Scientist: A methionine in a target loop offers both its backbone and its side chain to our 73-residue minibinder. The target is a YtkA-like domain-containing protein from Paenibacillus ginsengarvi.

Target sequence: MYAVSIESPEQIKIKEVFSMTATLLNSSSNRVAIRHASKLFKFIIKDSKGKRVNVIAMADVGKVGPFGTNETLTEQYEYKLESPGQYEVSAIAVFQIGDGEHQENYELETNKLVIEVMR

Starting binder: QRRFDWGGPYAEAVYRLDSDRVRVTFYENGRPTEVVEIDRDNFEREIADVTDIEAEDDGDIRRIRFPVLRYRR

Colleague: The structures and binding effects we discuss are all computed, and none is an experimental finding. That methionine is Met58. Nearby, target Val55 is surrounded by binder Val24, Phe26, Ile38, Glu46 and Phe66, with salt bridges flanking this nonpolar patch.

Scientist: Does P67N make this a better binder?

Colleague: No, it is predicted to be about the same. Binder Asn67 keeps proline's backbone hydrogen bond to target Met58 but loses the packing against it. Binder Arg45 also loses its salt bridge to target Glu78. Proline stays.

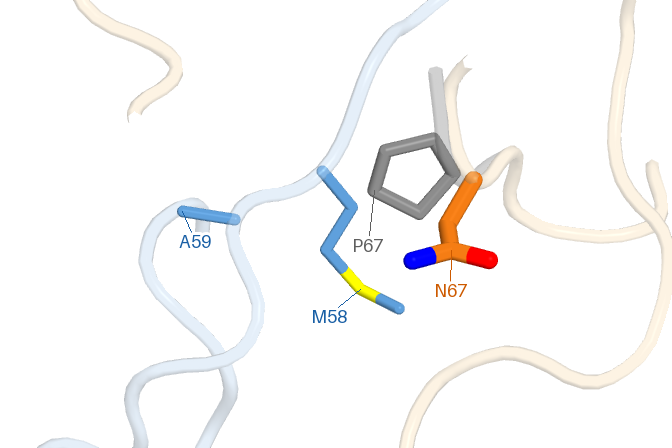
P67N beside target Met58 and Ala59, with the old side chain gray, the new one orange and target residues blue. Throughout, dashed lines are the polar contacts of just the one model drawn; only those that persist from model to model count as bonds in the text.

Scientist: After D39S+E46Y, does binding go down?

Colleague: Yes, predicted binding falls sharply, with no reliable placement on the target. The pair removes two salt bridges, from binder Asp39 in strand 3 to target Lys80, and from binder Glu46 in the helix to target Lys39. Either loss could matter.

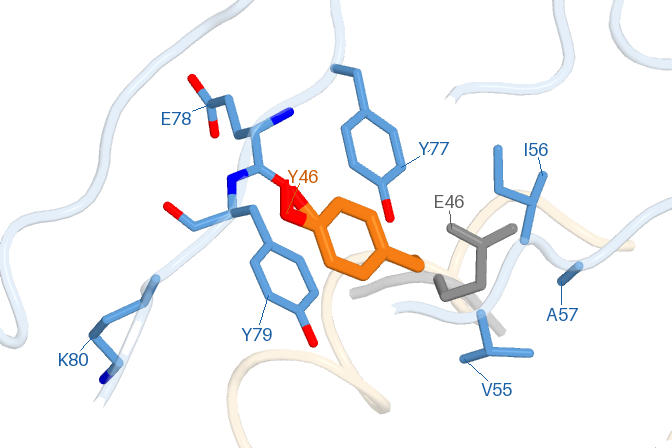
E46Y near target Val55, Ile56, Ala57 and Tyr77.

Scientist: With E34K+N42Y, does the binder attach better?

Colleague: No, far less well in the prediction, and its position is uncertain. Lysine puts a positive charge where binder Glu34 pairs with target Arg52. Tyrosine replaces the binder's helical Asn42, which hydrogen-bonds to the backbone of target Lys80. Repulsion and crowding are both plausible.

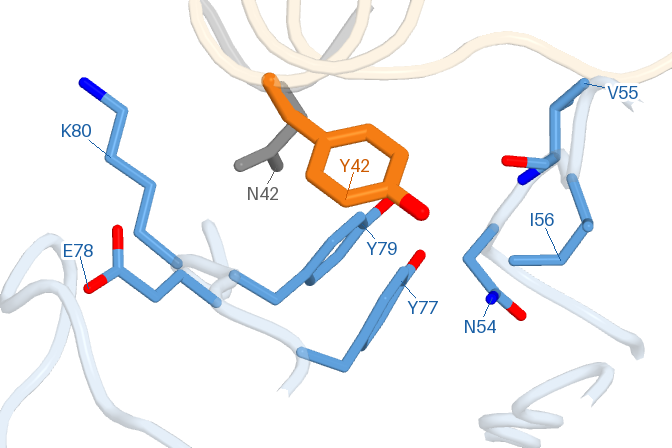
N42Y, overlaid on the earlier design's pose, near target Tyr79 and Lys80.

Scientist: What is the expected effect of V35M+V50I?

Colleague: Essentially none. Binder Ile50, in a loop, rests against target Ala57 and Ala59, while binder Met35 loses valine's faint contact with target Lys51. The starting sequence remains the best design so far.

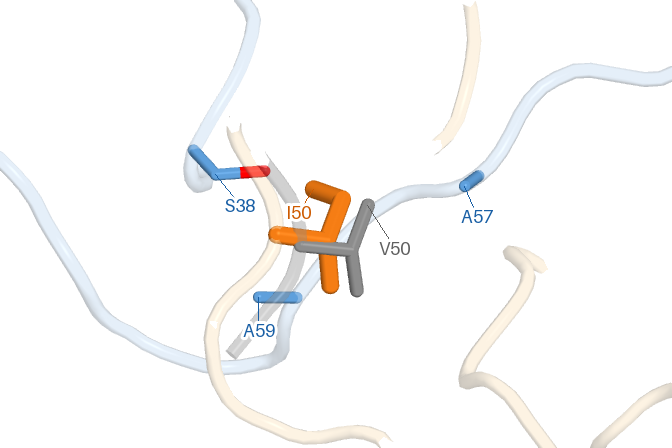
V50I beside target Ala57 and Ala59.

Scientist: I'm thinking about Y71H. Worth it?

Colleague: Probably, yes. A gain is predicted, making this the best design so far. In the binder's last loop, Tyr71 grazes target Lys42 and Arg52, and histidine grazes only Lys42. Binder Arg72 now meets target Glu107, while binder Arg45 loses its salt bridge. These contacts don't clearly explain the gain.

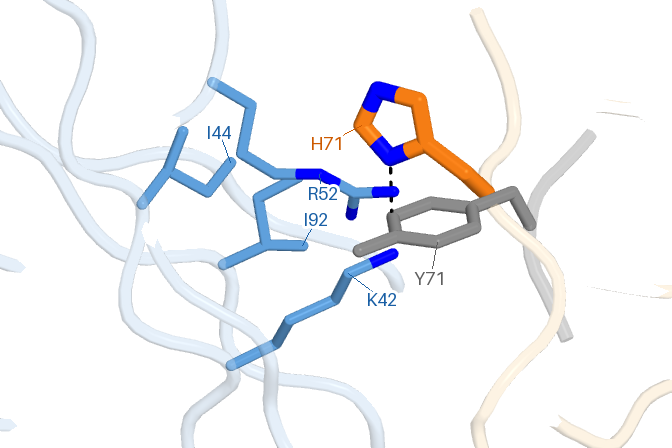
Y71H near target Lys42, Ile44 and Arg52.

Scientist: Should I worry about binding with F26A+N42W?

Colleague: Yes, it is predicted to worsen greatly, leaving no dependable bound arrangement. Alanine removes the ring that binder Phe26, in strand 2, lays against target Arg52 and Val55. Tryptophan may also be too bulky to replace binder Asn42.

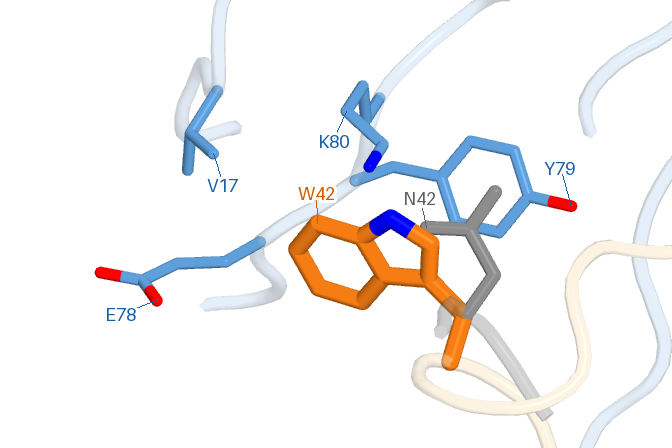
N42W near target Val17, Tyr79 and Lys80.

Scientist: Does V50A+F66L make a better binder?

Colleague: No, predicted binding is similar, so neither is kept. The binder shifts, and both positions trade target Ala57 for Met58. Binder Arg21 gains a salt bridge to target Glu82, perhaps offsetting those lost by binder Glu46 and Arg72.

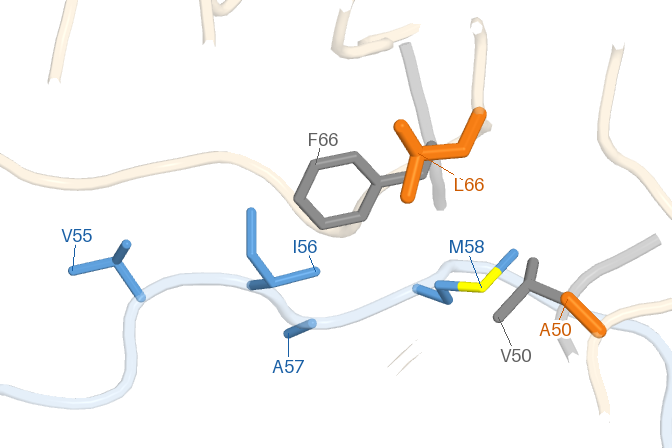
V50A+F66L beside target Ala57 and Met58.

Scientist: Does binding drop after N42D+L69Y?

Colleague: Yes, steeply in the prediction, and no convincing complex forms. Aspartate adds charge where binder Asn42 meets the target backbone, and tyrosine enlarges binder Leu69, which sits against target Met58 and Val94. Their effects can't be separated.

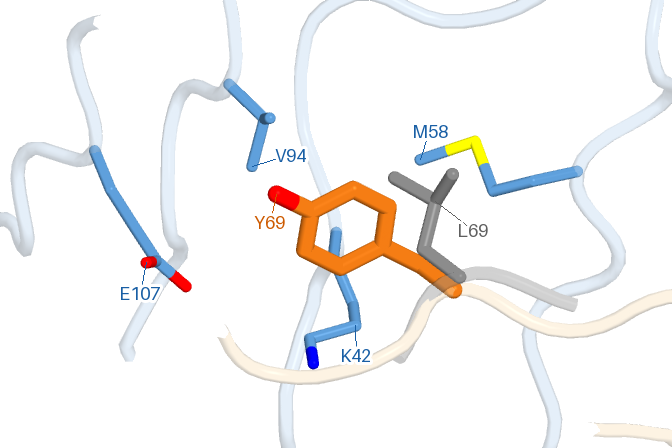
L69Y near target Lys42, Met58 and Val94.

Scientist: Does the binder attach better after V24M+F66L?

Colleague: No, it is predicted to attach less well. Binder Met24 keeps contact with target Val55, but binder Leu66 only skims target Ala57. The binder shifts, gaining some polar contacts while its Ile38 loses Val55. Poorer nonpolar packing may be the cost.

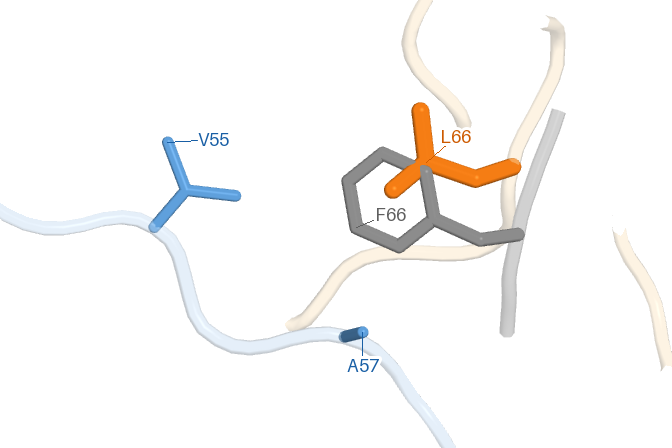
F66L beside target Val55 and Ala57.

Scientist: Briefly, what should E46D do to binding?

Colleague: It is expected to diminish it. Binder Glu46 pairs with target Lys39, lies along target Val55 through Ala57 and hydrogen-bonds to the Ala57 backbone. Aspartate, one carbon shorter, contacts target Tyr77 instead. The charge is unchanged, so reach seems to matter.

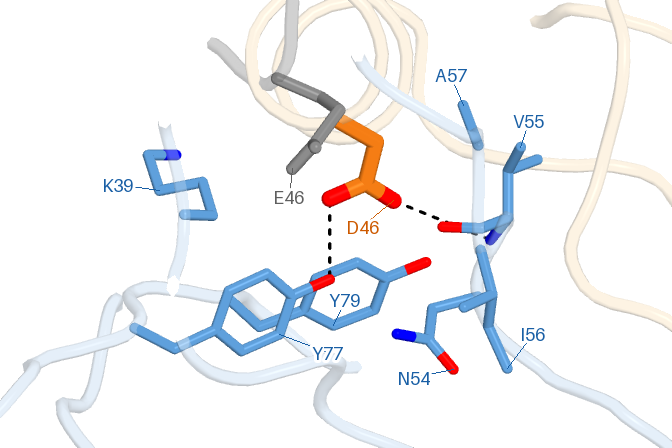
E46D among target Lys39, Ala57 and Tyr77.

Scientist: And is E46R worth it?

Colleague: Probably not; binding is predicted to fall a long way, with no trustworthy placement. Arginine brings a positive charge toward target Lys39 and probably cannot replace glutamate's hydrogen bond to the target backbone.

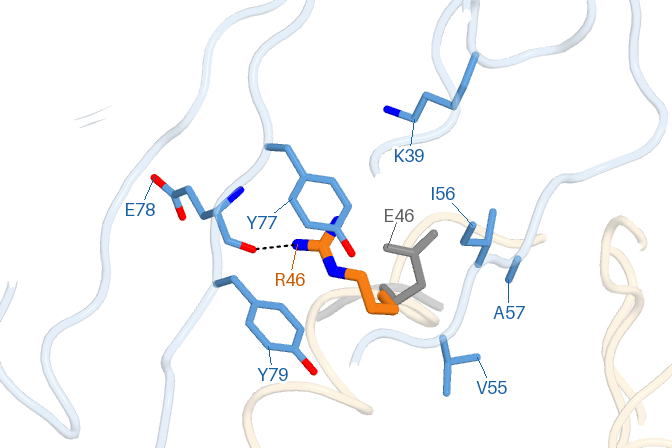
E46R near target Lys39, Val55 and Ala57.

Scientist: Should I worry about G8R+V36L?

Colleague: No, it is predicted to enhance binding and becomes the best design so far. Binder Arg8 reaches from a loop to form a salt bridge with target Asp60, where glycine has no stable contact. Binder Leu36, in strand 3, brushes more of the target stretch from Arg52 to Val55. Either could help.

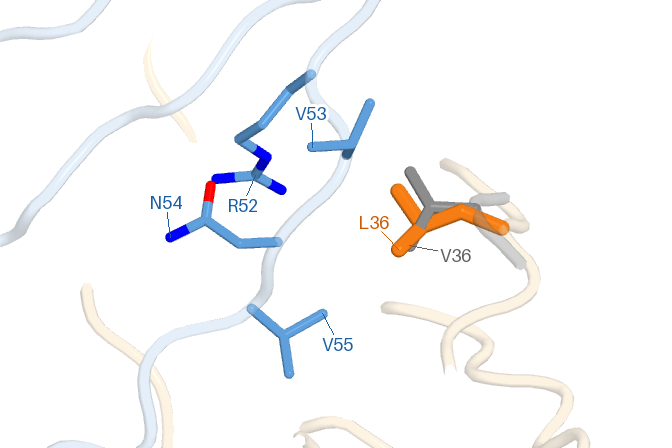
V36L beside target Arg52, Val53, Asn54 and Val55.

Scientist: Does L69A+H71Y make it a better binder?

Colleague: Yes, in the prediction, and both carry forward. Binder Ala69 gives up target Val94 but nestles against target Lys42, Ile56 and Met58, adding a backbone hydrogen bond to Ile56. The restored binder Tyr71 leans on target Arg52, and binder Arg70 gains a backbone hydrogen bond to Lys42. A smaller residue 69 may let the loop settle closer, though neither mutation is isolated here.

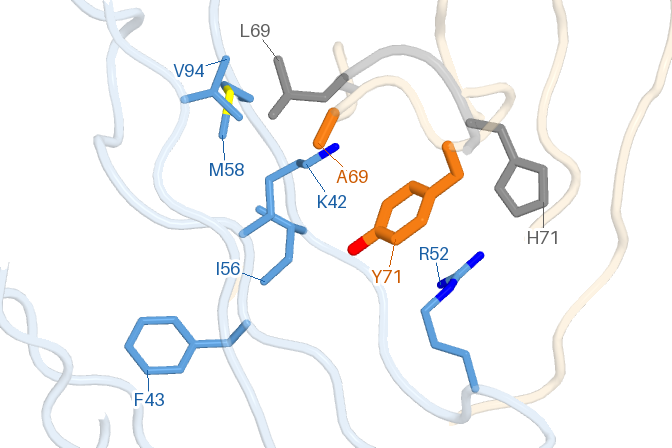
L69A+H71Y among target Lys42, Arg52, Ile56 and Met58.

Scientist: After F26V+P67L, does binding go down?

Colleague: No, predicted binding goes up, so both are kept. Binder Leu67, in strand 5, retains the backbone bond to target Met58 and lies against Met58 and Asp60. Binder Val26 hardly reaches target Val55, but binder Leu36 now presses on target Val53 and Asn54, and binder Val50 on target Ala57. The gain may come from this redistributed packing.

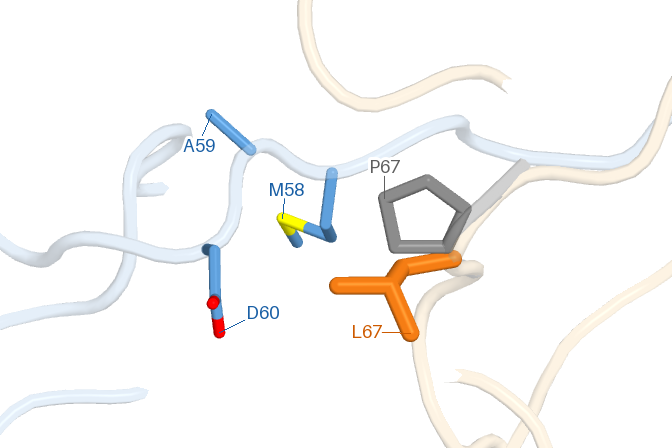
P67L beside target Met58, Ala59 and Asp60.

Scientist: With V35T+A69P, does it attach better than before?

Colleague: No, about as before in the prediction, and neither is kept. Binder Pro69 preserves the packing but, lacking an amide hydrogen, loses the backbone bond to target Ile56. Binder Thr35 gains a backbone hydrogen bond to target Lys51, which may compensate.

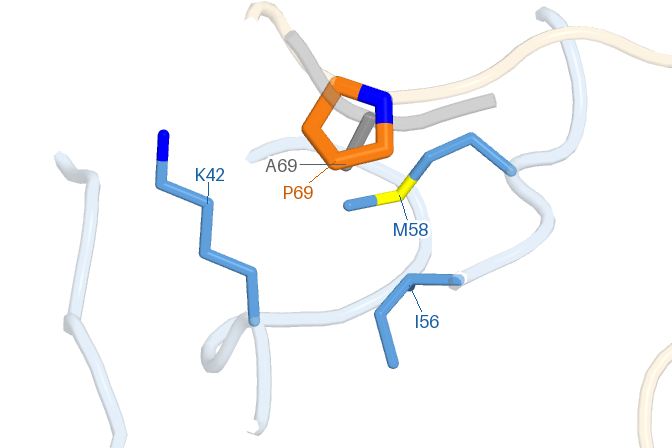
A69P among target Lys42, Ile56 and Met58.

Scientist: What effect is expected from D39E+E46Y?

Colleague: A large loss of binding is expected. Binder Glu39 keeps the salt bridge to target Lys80. Binder Tyr46 still bonds to the target Ala57 backbone but loses target Lys39 and Ile56. The binder shifts, and although its Asp49 picks up Lys39, its Val50 leaves target Ala57 and Met58. Tyrosine is the likelier cause, though it isn't tested alone.

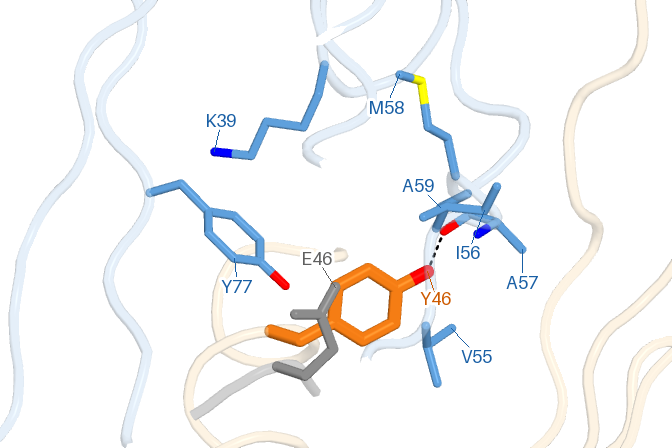
E46Y near target Lys39, Val55, Ile56 and Ala57.

Scientist: How about V68I? Worth it?

Colleague: Not for binding; little change is expected, so valine stays. Binder Val68, in the last loop, lightly touches target Ile56 through Met58. Isoleucine sits more firmly on Ile56, without evident benefit.

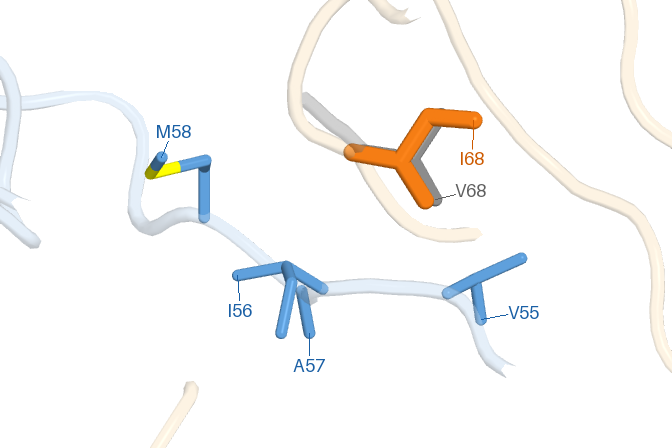
V68I beside target Ile56, Ala57 and Met58.

Scientist: Should I be concerned about V50P+V68F?

Colleague: Yes, binding is predicted to worsen greatly. Binder Pro50 loses valine's packing on target Ala57 and Met58. Binder Phe68 meets target Val55, while binder Leu36 loses target Asn54. A stiffened loop, the bulky ring or both may spoil the fit.

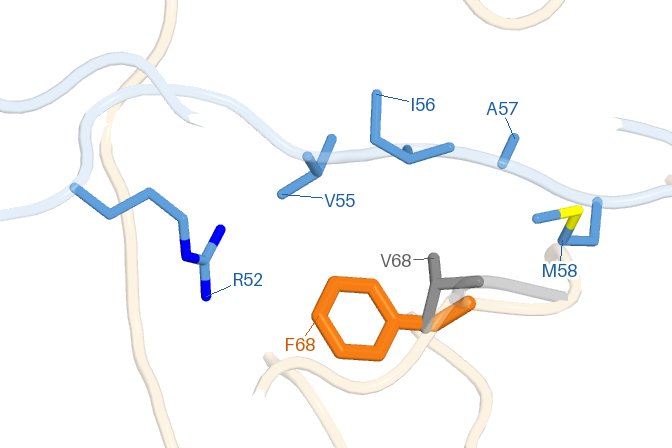
V68F near target Arg52, Val55 and Ile56.

Scientist: Which design is best overall?

Colleague: The one carrying G8R+F26V+V36L+P67L+L69A, with Tyr71 restored. It is predicted to bind far better than the start, with a confidently modelled interface.

Final binder: QRRFDWGRPYAEAVYRLDSDRVRVTVYENGRPTEVLEIDRDNFEREIADVTDIEAEDDGDIRRIRFLVARYRR

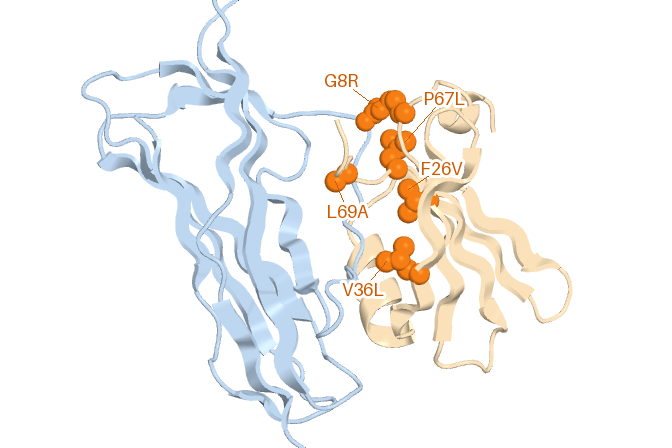
The final complex, with the target pale blue, the binder pale orange and side chains that differ from the start as orange spheres.

Scientist: So what does this target want from a binder?

Colleague: The predictions favor nonpolar cover along the target loop from Val53 to Met58, supplied by binder Leu36, Ile38, Val50, Phe66 and Leu67. They favor a compact binder residue 69 alongside Tyr71, with backbone bonds to target Met58 and Ile56, though the latter appears dispensable.

Around that patch, they favor acidic binder residues at 34, 39 and 41 facing target Arg52 and Lys80, and arginines at 8 and 45 facing target Asp60 and Glu78. The clearest preference is glutamate at binder position 46, which reaches both target Lys39 and the loop backbone.

They argue against shortening that glutamate or reversing its charge. On the weaker evidence of paired mutations, they also disfavor tyrosine there, replacing binder Asn42, and combining Pro50 with Phe68.